The starting design is a 63-residue minibinder that lies against a polyketide cyclase from an unclassified Marinomonas, meeting it with its second helix, part of its first, and nearby strands and loops.

Target sequence: MIPLTNVSLSIEQDIDTVFAYATNLENYANWFEGVIDIKSANNLGQFELGKTYQETLLINGQQAMLTIQVHECSQPNLFVTQGDLAGFLPQMAMSFERLAEQETLFHLAYASRETTIAKDDAFLTPLKADLTVRAQKAVLNLKSILESN

Starting binder sequence: DEVVKRVRVPPADARNSGGTVRATADGDPNVVEIVYTREDYERIAARLPPPLRKVLSLFFLPP

Predicted structure:
């Protein structure tokens, strides 16, 4: 798996609240810029393996759609999804650590399961840079939302 | 040739980027700018399988 970006920050909120909000992916459009719509696509619950969503992205003024699926969920510490964007196979991982009763360390990481592109820095460099900017803004937005009560 | 993308990255990540690497205006030694022209985009895209060309276009090109 090829790492693309990872970002982290502390959120002044209890871990169970952070986990429940962040892993409800219908909230994703509220905090990750560029996710313009995301809807549940099957009858599974938010914490269930195989839970599926249809996500619409807006990237540089262009829309793209992908299906994402919950691959791992270890509440309240770990949540992993996997998707397919035209053969680019993203994995998103959220991890959560309780630093104090009202303080959670949130970690967001993206990687590619498609490994043949690992050797093409010219393809990867702009992708990693763009995703890092988006992820950095996203975790700040999430922090703002969760700390506003 | 038309600039289609600019990114800011640590110098180590700019290696083999396929674009033009420039220092930033503020002189921060921990960040460089990579500038991609349409010609650079076309060169990068030409060596990719067709599905990945679509992914590249989403990240490089305006609509």
């Amino acid at each position: 798996m090829i790492p693309l970006t990872n970002v982290s920050l502390s959120i002044e909120q209890d871990i169970d609240t952070v986990f429940a909000y962040a892993t409800n992916l219908e909230n994703y459009a509220n905090w990750f810029e560029g996710v313009i719509d995301i809807k549940s696509a099957n009858n599974l619950g938010q914490f269930e393996l195989g839970k599926t969503y249809q996500e619409t992205l807006l990237i540089n003024g262009q829309q793209a759609m992908l299906t994402i699926q919950v691959h791992e969920c270890s509440q309240p510490n770990l949540f992993v999804t996997q998707g397919d964007l035209a053969g680019f196979l993203p994995q998103m991982a959220m991890s959560f650590e309780r630093l104090a009763e009202q303080e959670t360390l949130f970690h967001l990481a993206y990687a590619s399961r498609e490994t043949t592109i690992a050797k093409d820095d010219a393809f990867l460099t702009p992708l990693k840079a763009d995703l890092t900017v988006r992820a950095q803004k996203a975790v700040l937005n999430l922090k703002s939302i969760l700390e506003s009560n | 040739d038309e600039v289609v993308k600019r990114v800011r990255v640590p110098p180590a990540d700019a290696r083999n980027s396929g674009g033009t690497v420039r220092a930033t205006a503020d002189g921060d030694p921990n960040v460089v700018e990579i500038v991609y022209t349409r010609e650079d985009y076309e060169r990068i895209a030409a060596r990719l399988p067709p599905p990945l060309r679509k992914v590249l276009s989403l990240f490089f090109l305006p609509p």

Along the binder's second helix, L52, V55, L56, L58, F59 and F60 meet a largely nonpolar target surface made of I59, F88, I117, F123, P126 and L127. Binder V7 and Y36 also rest on target P126, while binder I44 and L48 cover target A122 and F123. Salt bridges join binder K5 to target D130 and binder R47 to target D120. Every structure and effect described here comes from prediction, and none from a binding experiment.

Each round makes swaps in the parent sequence, the best design so far, and is judged against it. In round 1, Y36R with F59K is predicted to be very harmful. The binder loses the rings that lay against target P126 and against target I59, L127 and D130, and it can no longer be placed reliably. Charged side chains are probably poor substitutes on this mostly nonpolar surface.

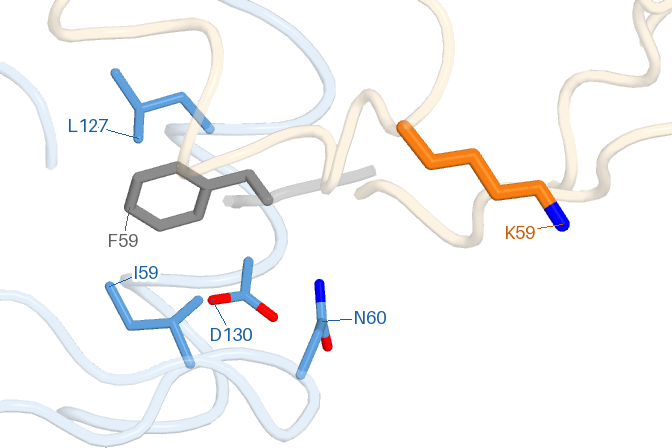
F59K laid onto the parent's pose near target I59, N60, L127 and D130, with the old side chain gray, the new one orange and target residues blue. Each close-up shows one of several predicted models, with close polar atoms joined by dashes; the text follows the consensus of the predictions, so the two can differ.

Round 2 tries Y36F with F59R, and the prediction is again severe harm, with no dependable pose. Position 36 keeps its ring and loses only a hydroxyl, so suspicion falls mainly on the arginine, although neither swap is tested alone.

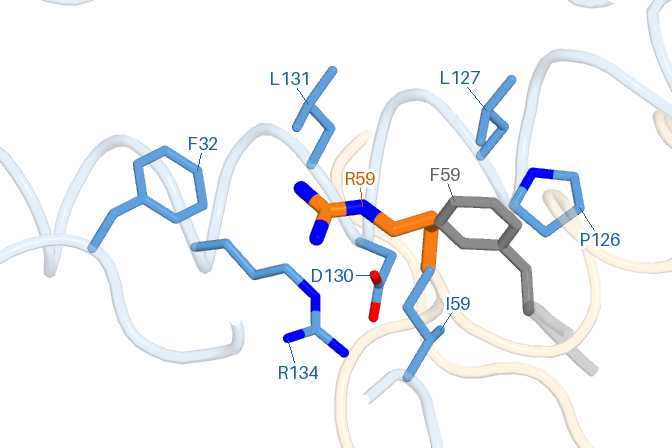
F59R laid onto the parent's pose near target I59, P126, L127, D130 and R134.

S17Q and L56R, in round 3, are predicted to be very harmful. Binder S17 only grazes target A122 and T125, but L56 lies against target F123. The binding mode becomes uncertain, perhaps because a long, charged side chain now faces that aromatic ring.

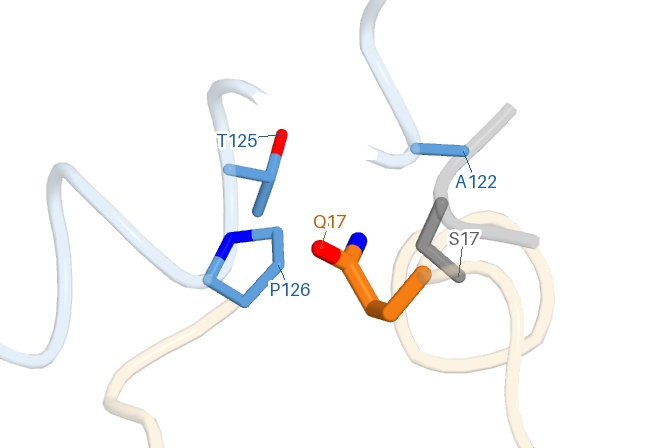
S17Q beside target A122, T125 and P126.

Round 4 pairs S17H with F59D, which is predicted to do great harm and leaves the placement unresolved. Aspartate is too short and polar to cover target I59 and L127 as phenylalanine does, and it may also repel target D130.

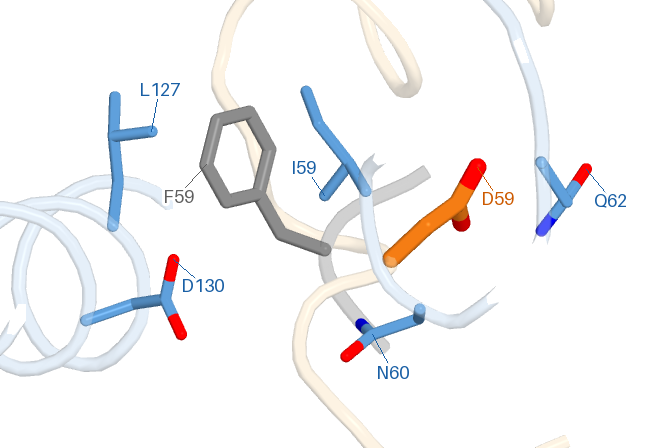
F59D laid onto the parent's pose near target I59, N60, Q62, L127 and D130.

For L48I with F59R, in round 5, the predicted effect is strongly harmful. Isoleucine keeps a nonpolar group at the position facing target F123, yet no trustworthy complex emerges. Arginine at 59 has now fared badly with two conservative partners, which suggests that a possible pairing with target D130 cannot repay the loss of the ring.

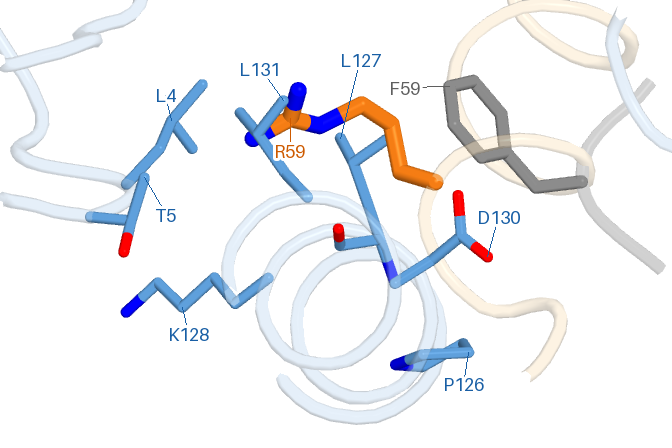
F59R laid onto the parent's pose near target P126, L127, K128, D130 and L131.

Round 6 brings S17L and Y36H, predicted to be very harmful, and the pose is again in doubt. Histidine may cover target P126 less well than tyrosine, or leucine may crowd the spot where serine skims target A122 and T125.

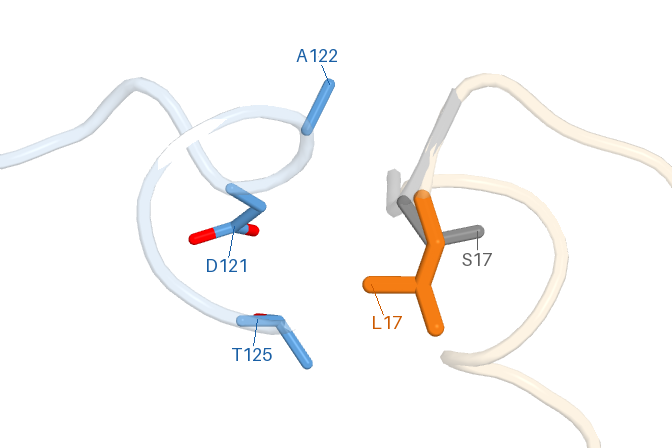
S17L beside target D121, A122 and T125.

In round 7, S57I with L61S is predicted to be harmful. Binder S57 hydrogen-bonds to target Q62 through backbone, and L61 only brushes target N60 and Q62. These contacts do not readily explain why the variant finds no reliable placement.

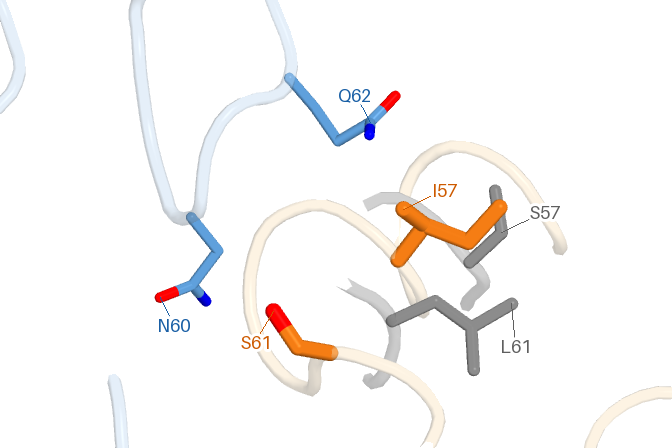
S57I and L61S beside target N60 and Q62.

Round 8 reverses two charges with K5D and R15E, and the pair is predicted to be harmless, though no improvement. The salt bridge to target D130 disappears, while position 15 stays at the fringe of target D121. Binder F60 gains contact with target L127 and D130 as F59 leaves D130. The salt bridge thus appears dispensable.

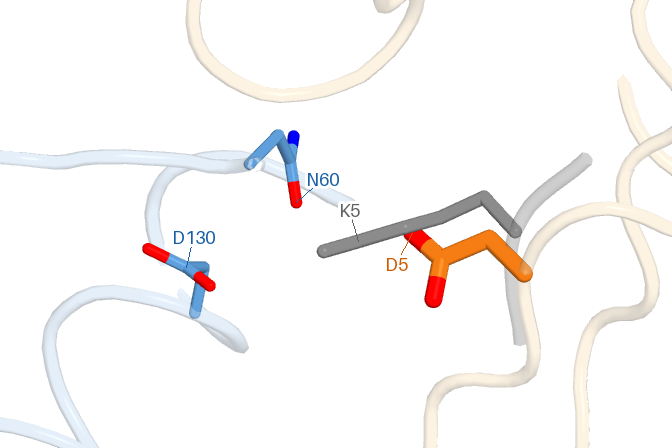
K5D near target N60 and D130.

P62Y and P63N, in round 9, are predicted to be neutral. Position 62 still just skims target N60, and N63 gives up the proline's contact with target N60 and G61. The binder's tail seems tolerant of change, and the starting design remains the parent sequence.

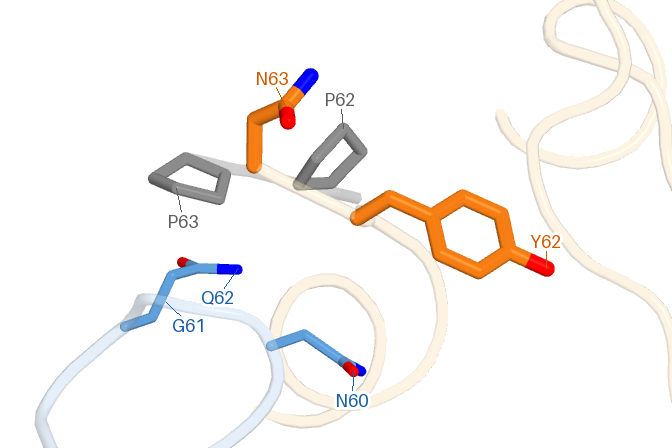
P62Y and P63N near target N60, G61 and Q62.

Round 10 combines Y36K with L48A and is predicted to be severely harmful. One swap removes the ring over target P126, and the other shortens the side chain reaching target F123. Thinning the nonpolar cover at both places may be why the docking becomes uncertain.

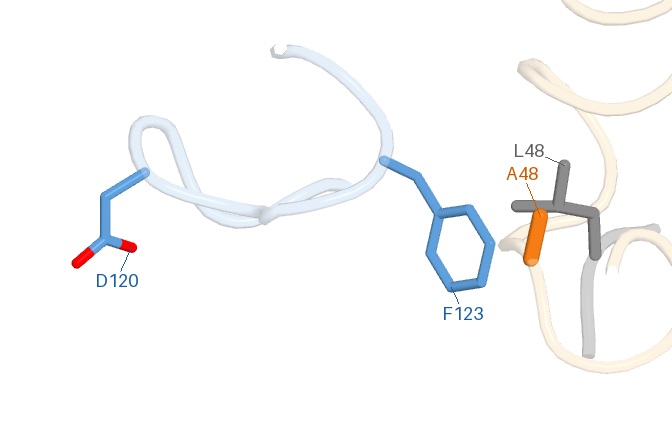
L48A near target D120 and F123.

With R47Y and F59M, round 11 is predicted to be very harmful, and no firm pose is found. Tyrosine cannot form the salt bridge to target D120. Methionine is nonpolar but flexible, and may not match the flat ring against target I59 and L127.

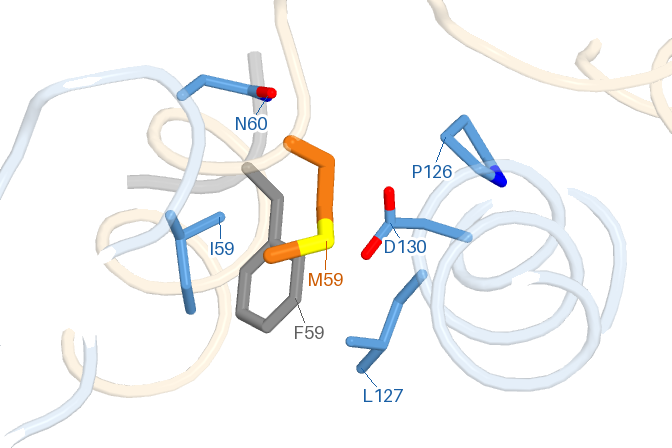
F59M laid near target I59, N60, P126, L127 and D130.

Round 12 introduces S57D and P63R, which together are predicted to be helpful. Binder D57 keeps the backbone hydrogen bond to target Q62, and R63 lies along Q62, where the proline had met N60 and G61. Binder L52, V55 and L58 gain contact with target E114, L85 and A64 respectively, while K5, N16 and Y36 lose their links to target D130, A122 and P126. A closer seating of the second helix may outweigh those losses. Both swaps enter the parent sequence.

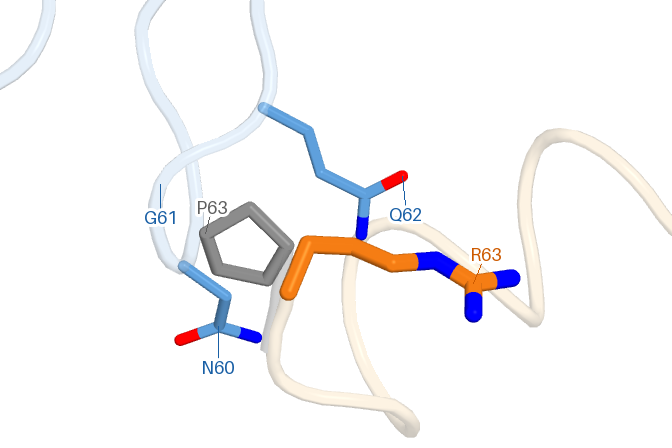
P63R beside target N60, G61 and Q62.

V7A with R47S, in round 13, is predicted to be harmful. Valine covers target P126 and A129, whereas alanine hardly reaches A129. Binder R47 has no lasting target contact in this parent, so the smaller side chain at 7 is the likelier cause. The K5 salt bridge returns, but binder I44 loses target F123.

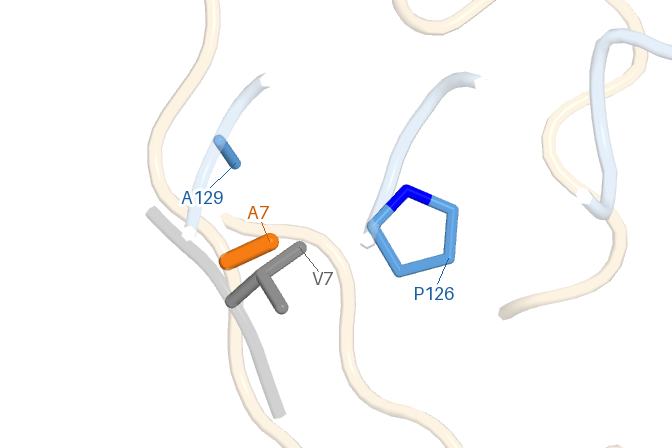
V7A beside target P126 and A129.

Round 14 tests V7I with L58Q, and harm is predicted. Binder I7 keeps the valine's contacts and adds target T125. Binder Q58 retains the backbone hydrogen bond to target N60 but loses the leucine's contact with Q62 and A64, and binder V55 and D57 let go of target F123 and Q62. The polar glutamine plausibly loosens this helix.

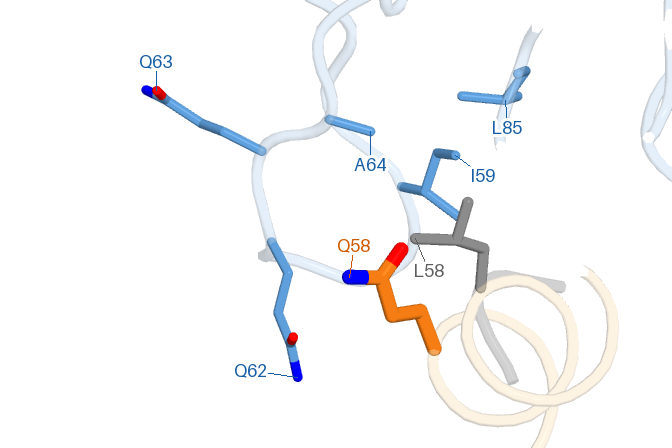
L58Q among target I59, Q62, Q63, A64 and L85.

In round 15, L56A with P62S is predicted to be very helpful. Alanine still touches target F123, and serine, like proline, only brushes target N60. Binder F60 now reaches F123 too, and K5 rests on target P126 and regains its salt bridge to D130. A smaller residue at 56 may let the helix settle closer, though a freer tail could contribute. Both swaps are carried forward.

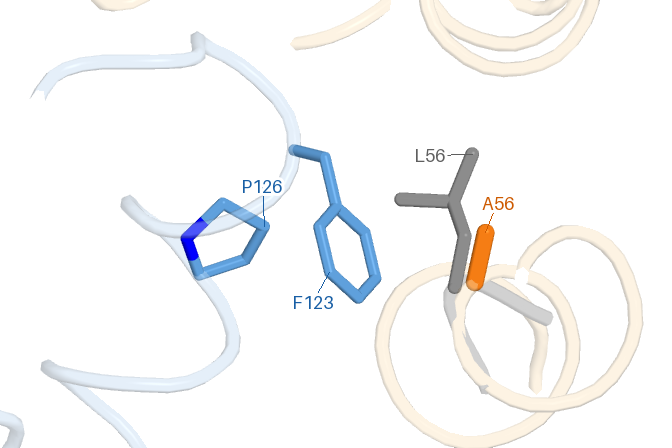
L56A beside target F123 and P126.

I44L and A56M, in round 16, are predicted to be very harmful. Both new side chains touch target F123, but position 44 loses target A122, and binder K5, V55 and D57 lose contacts with target P126, F123 and Q62. Renewed bulk at 56 may push the helix outward, with the reshaped side chain at 44 possibly sharing the blame.

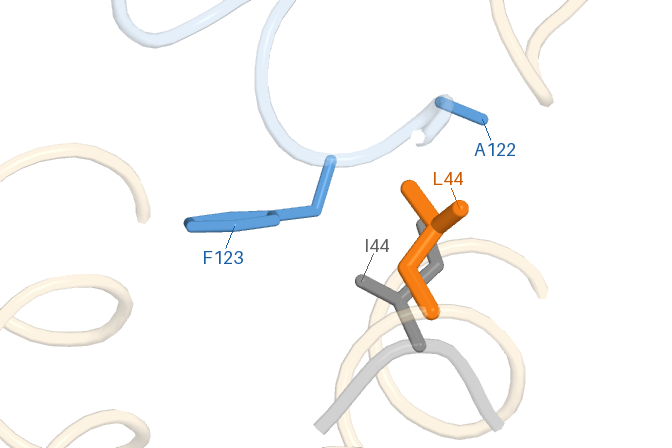
I44L beside target A122 and F123.

For round 17, Y36G with F59I, the prediction is great harm and an undetermined pose. Glycine offers target P126 no side chain, and branched isoleucine probably spans target I59, L127 and D130 less well than phenylalanine.

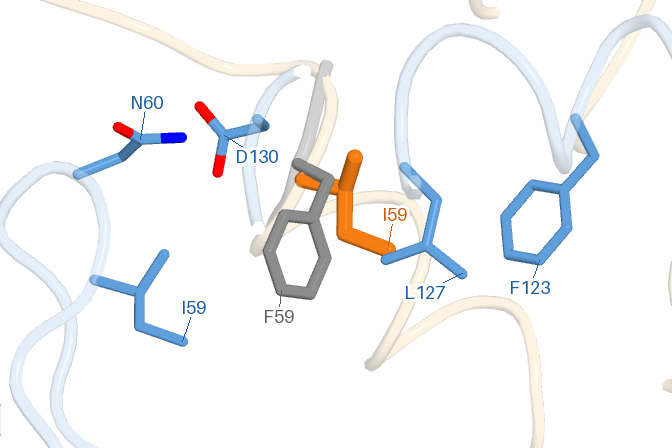
F59I laid near target I59, N60, F123, L127 and D130.

Round 18 makes L48E and F59Y, predicted to be strongly harmful, with no credible placement. Glutamate brings a charge beside target F123, and tyrosine adds a hydroxyl near target I59 and L127. Either could be costly to bury.

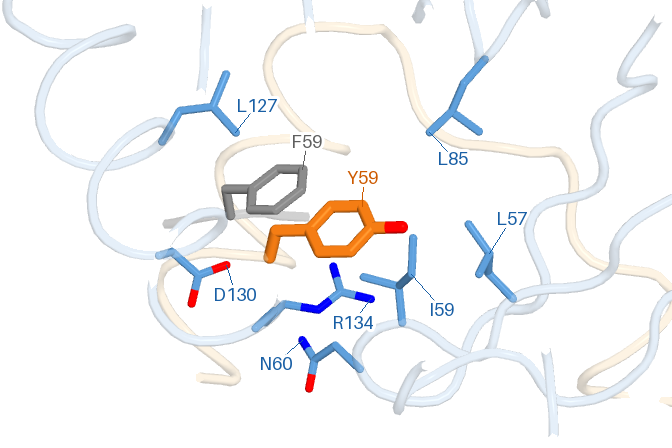
F59Y laid near target L57, I59, N60, L85, L127, D130 and R134.

The best design overall is that of round 15, which carries L56A, S57D, P62S and P63R. It is predicted to be far better than the start, and its interface is modelled with confidence.

Final binder sequence: DEVVKRVRVPPADARNSGGTVRATADGDPNVVEIVYTREDYERIAARLPPPLRKVADLFFLSR

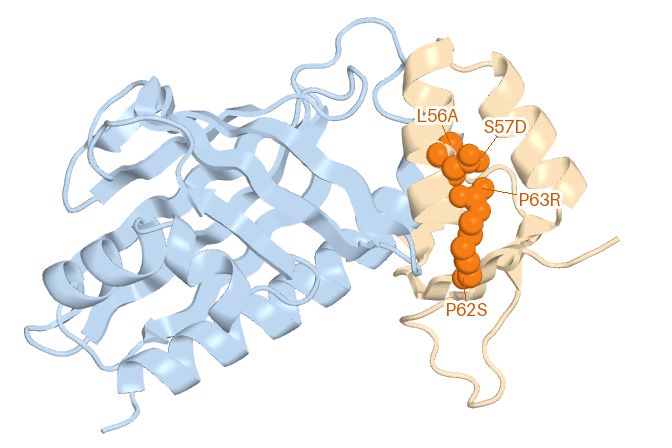
The final complex, with the target pale blue, the binder pale orange and the side chains that differ from the start as orange spheres.

For this target, the predictions favor a close nonpolar fit around target F123, P126, L127 and I59. They favor phenylalanine at binder position 59, where every replacement accompanies a large setback, though always alongside a second swap. Binder I44, L48, V55 and F60 surround target F123, with a small alanine preferred at 56, while V7 and Y36 cover target P126. At the edge formed by target N60, Q62 and A64, the predictions favor leucine at binder position 58, backbone hydrogen bonds, and the pairing of D57 with R63. The K5 salt bridge appears optional, and position 62 accepts varied side chains. The changes to avoid are charges facing the nonpolar patch, added bulk at 56 and possibly at 17, and smaller or more polar replacements at 7, 36, 48 and 58.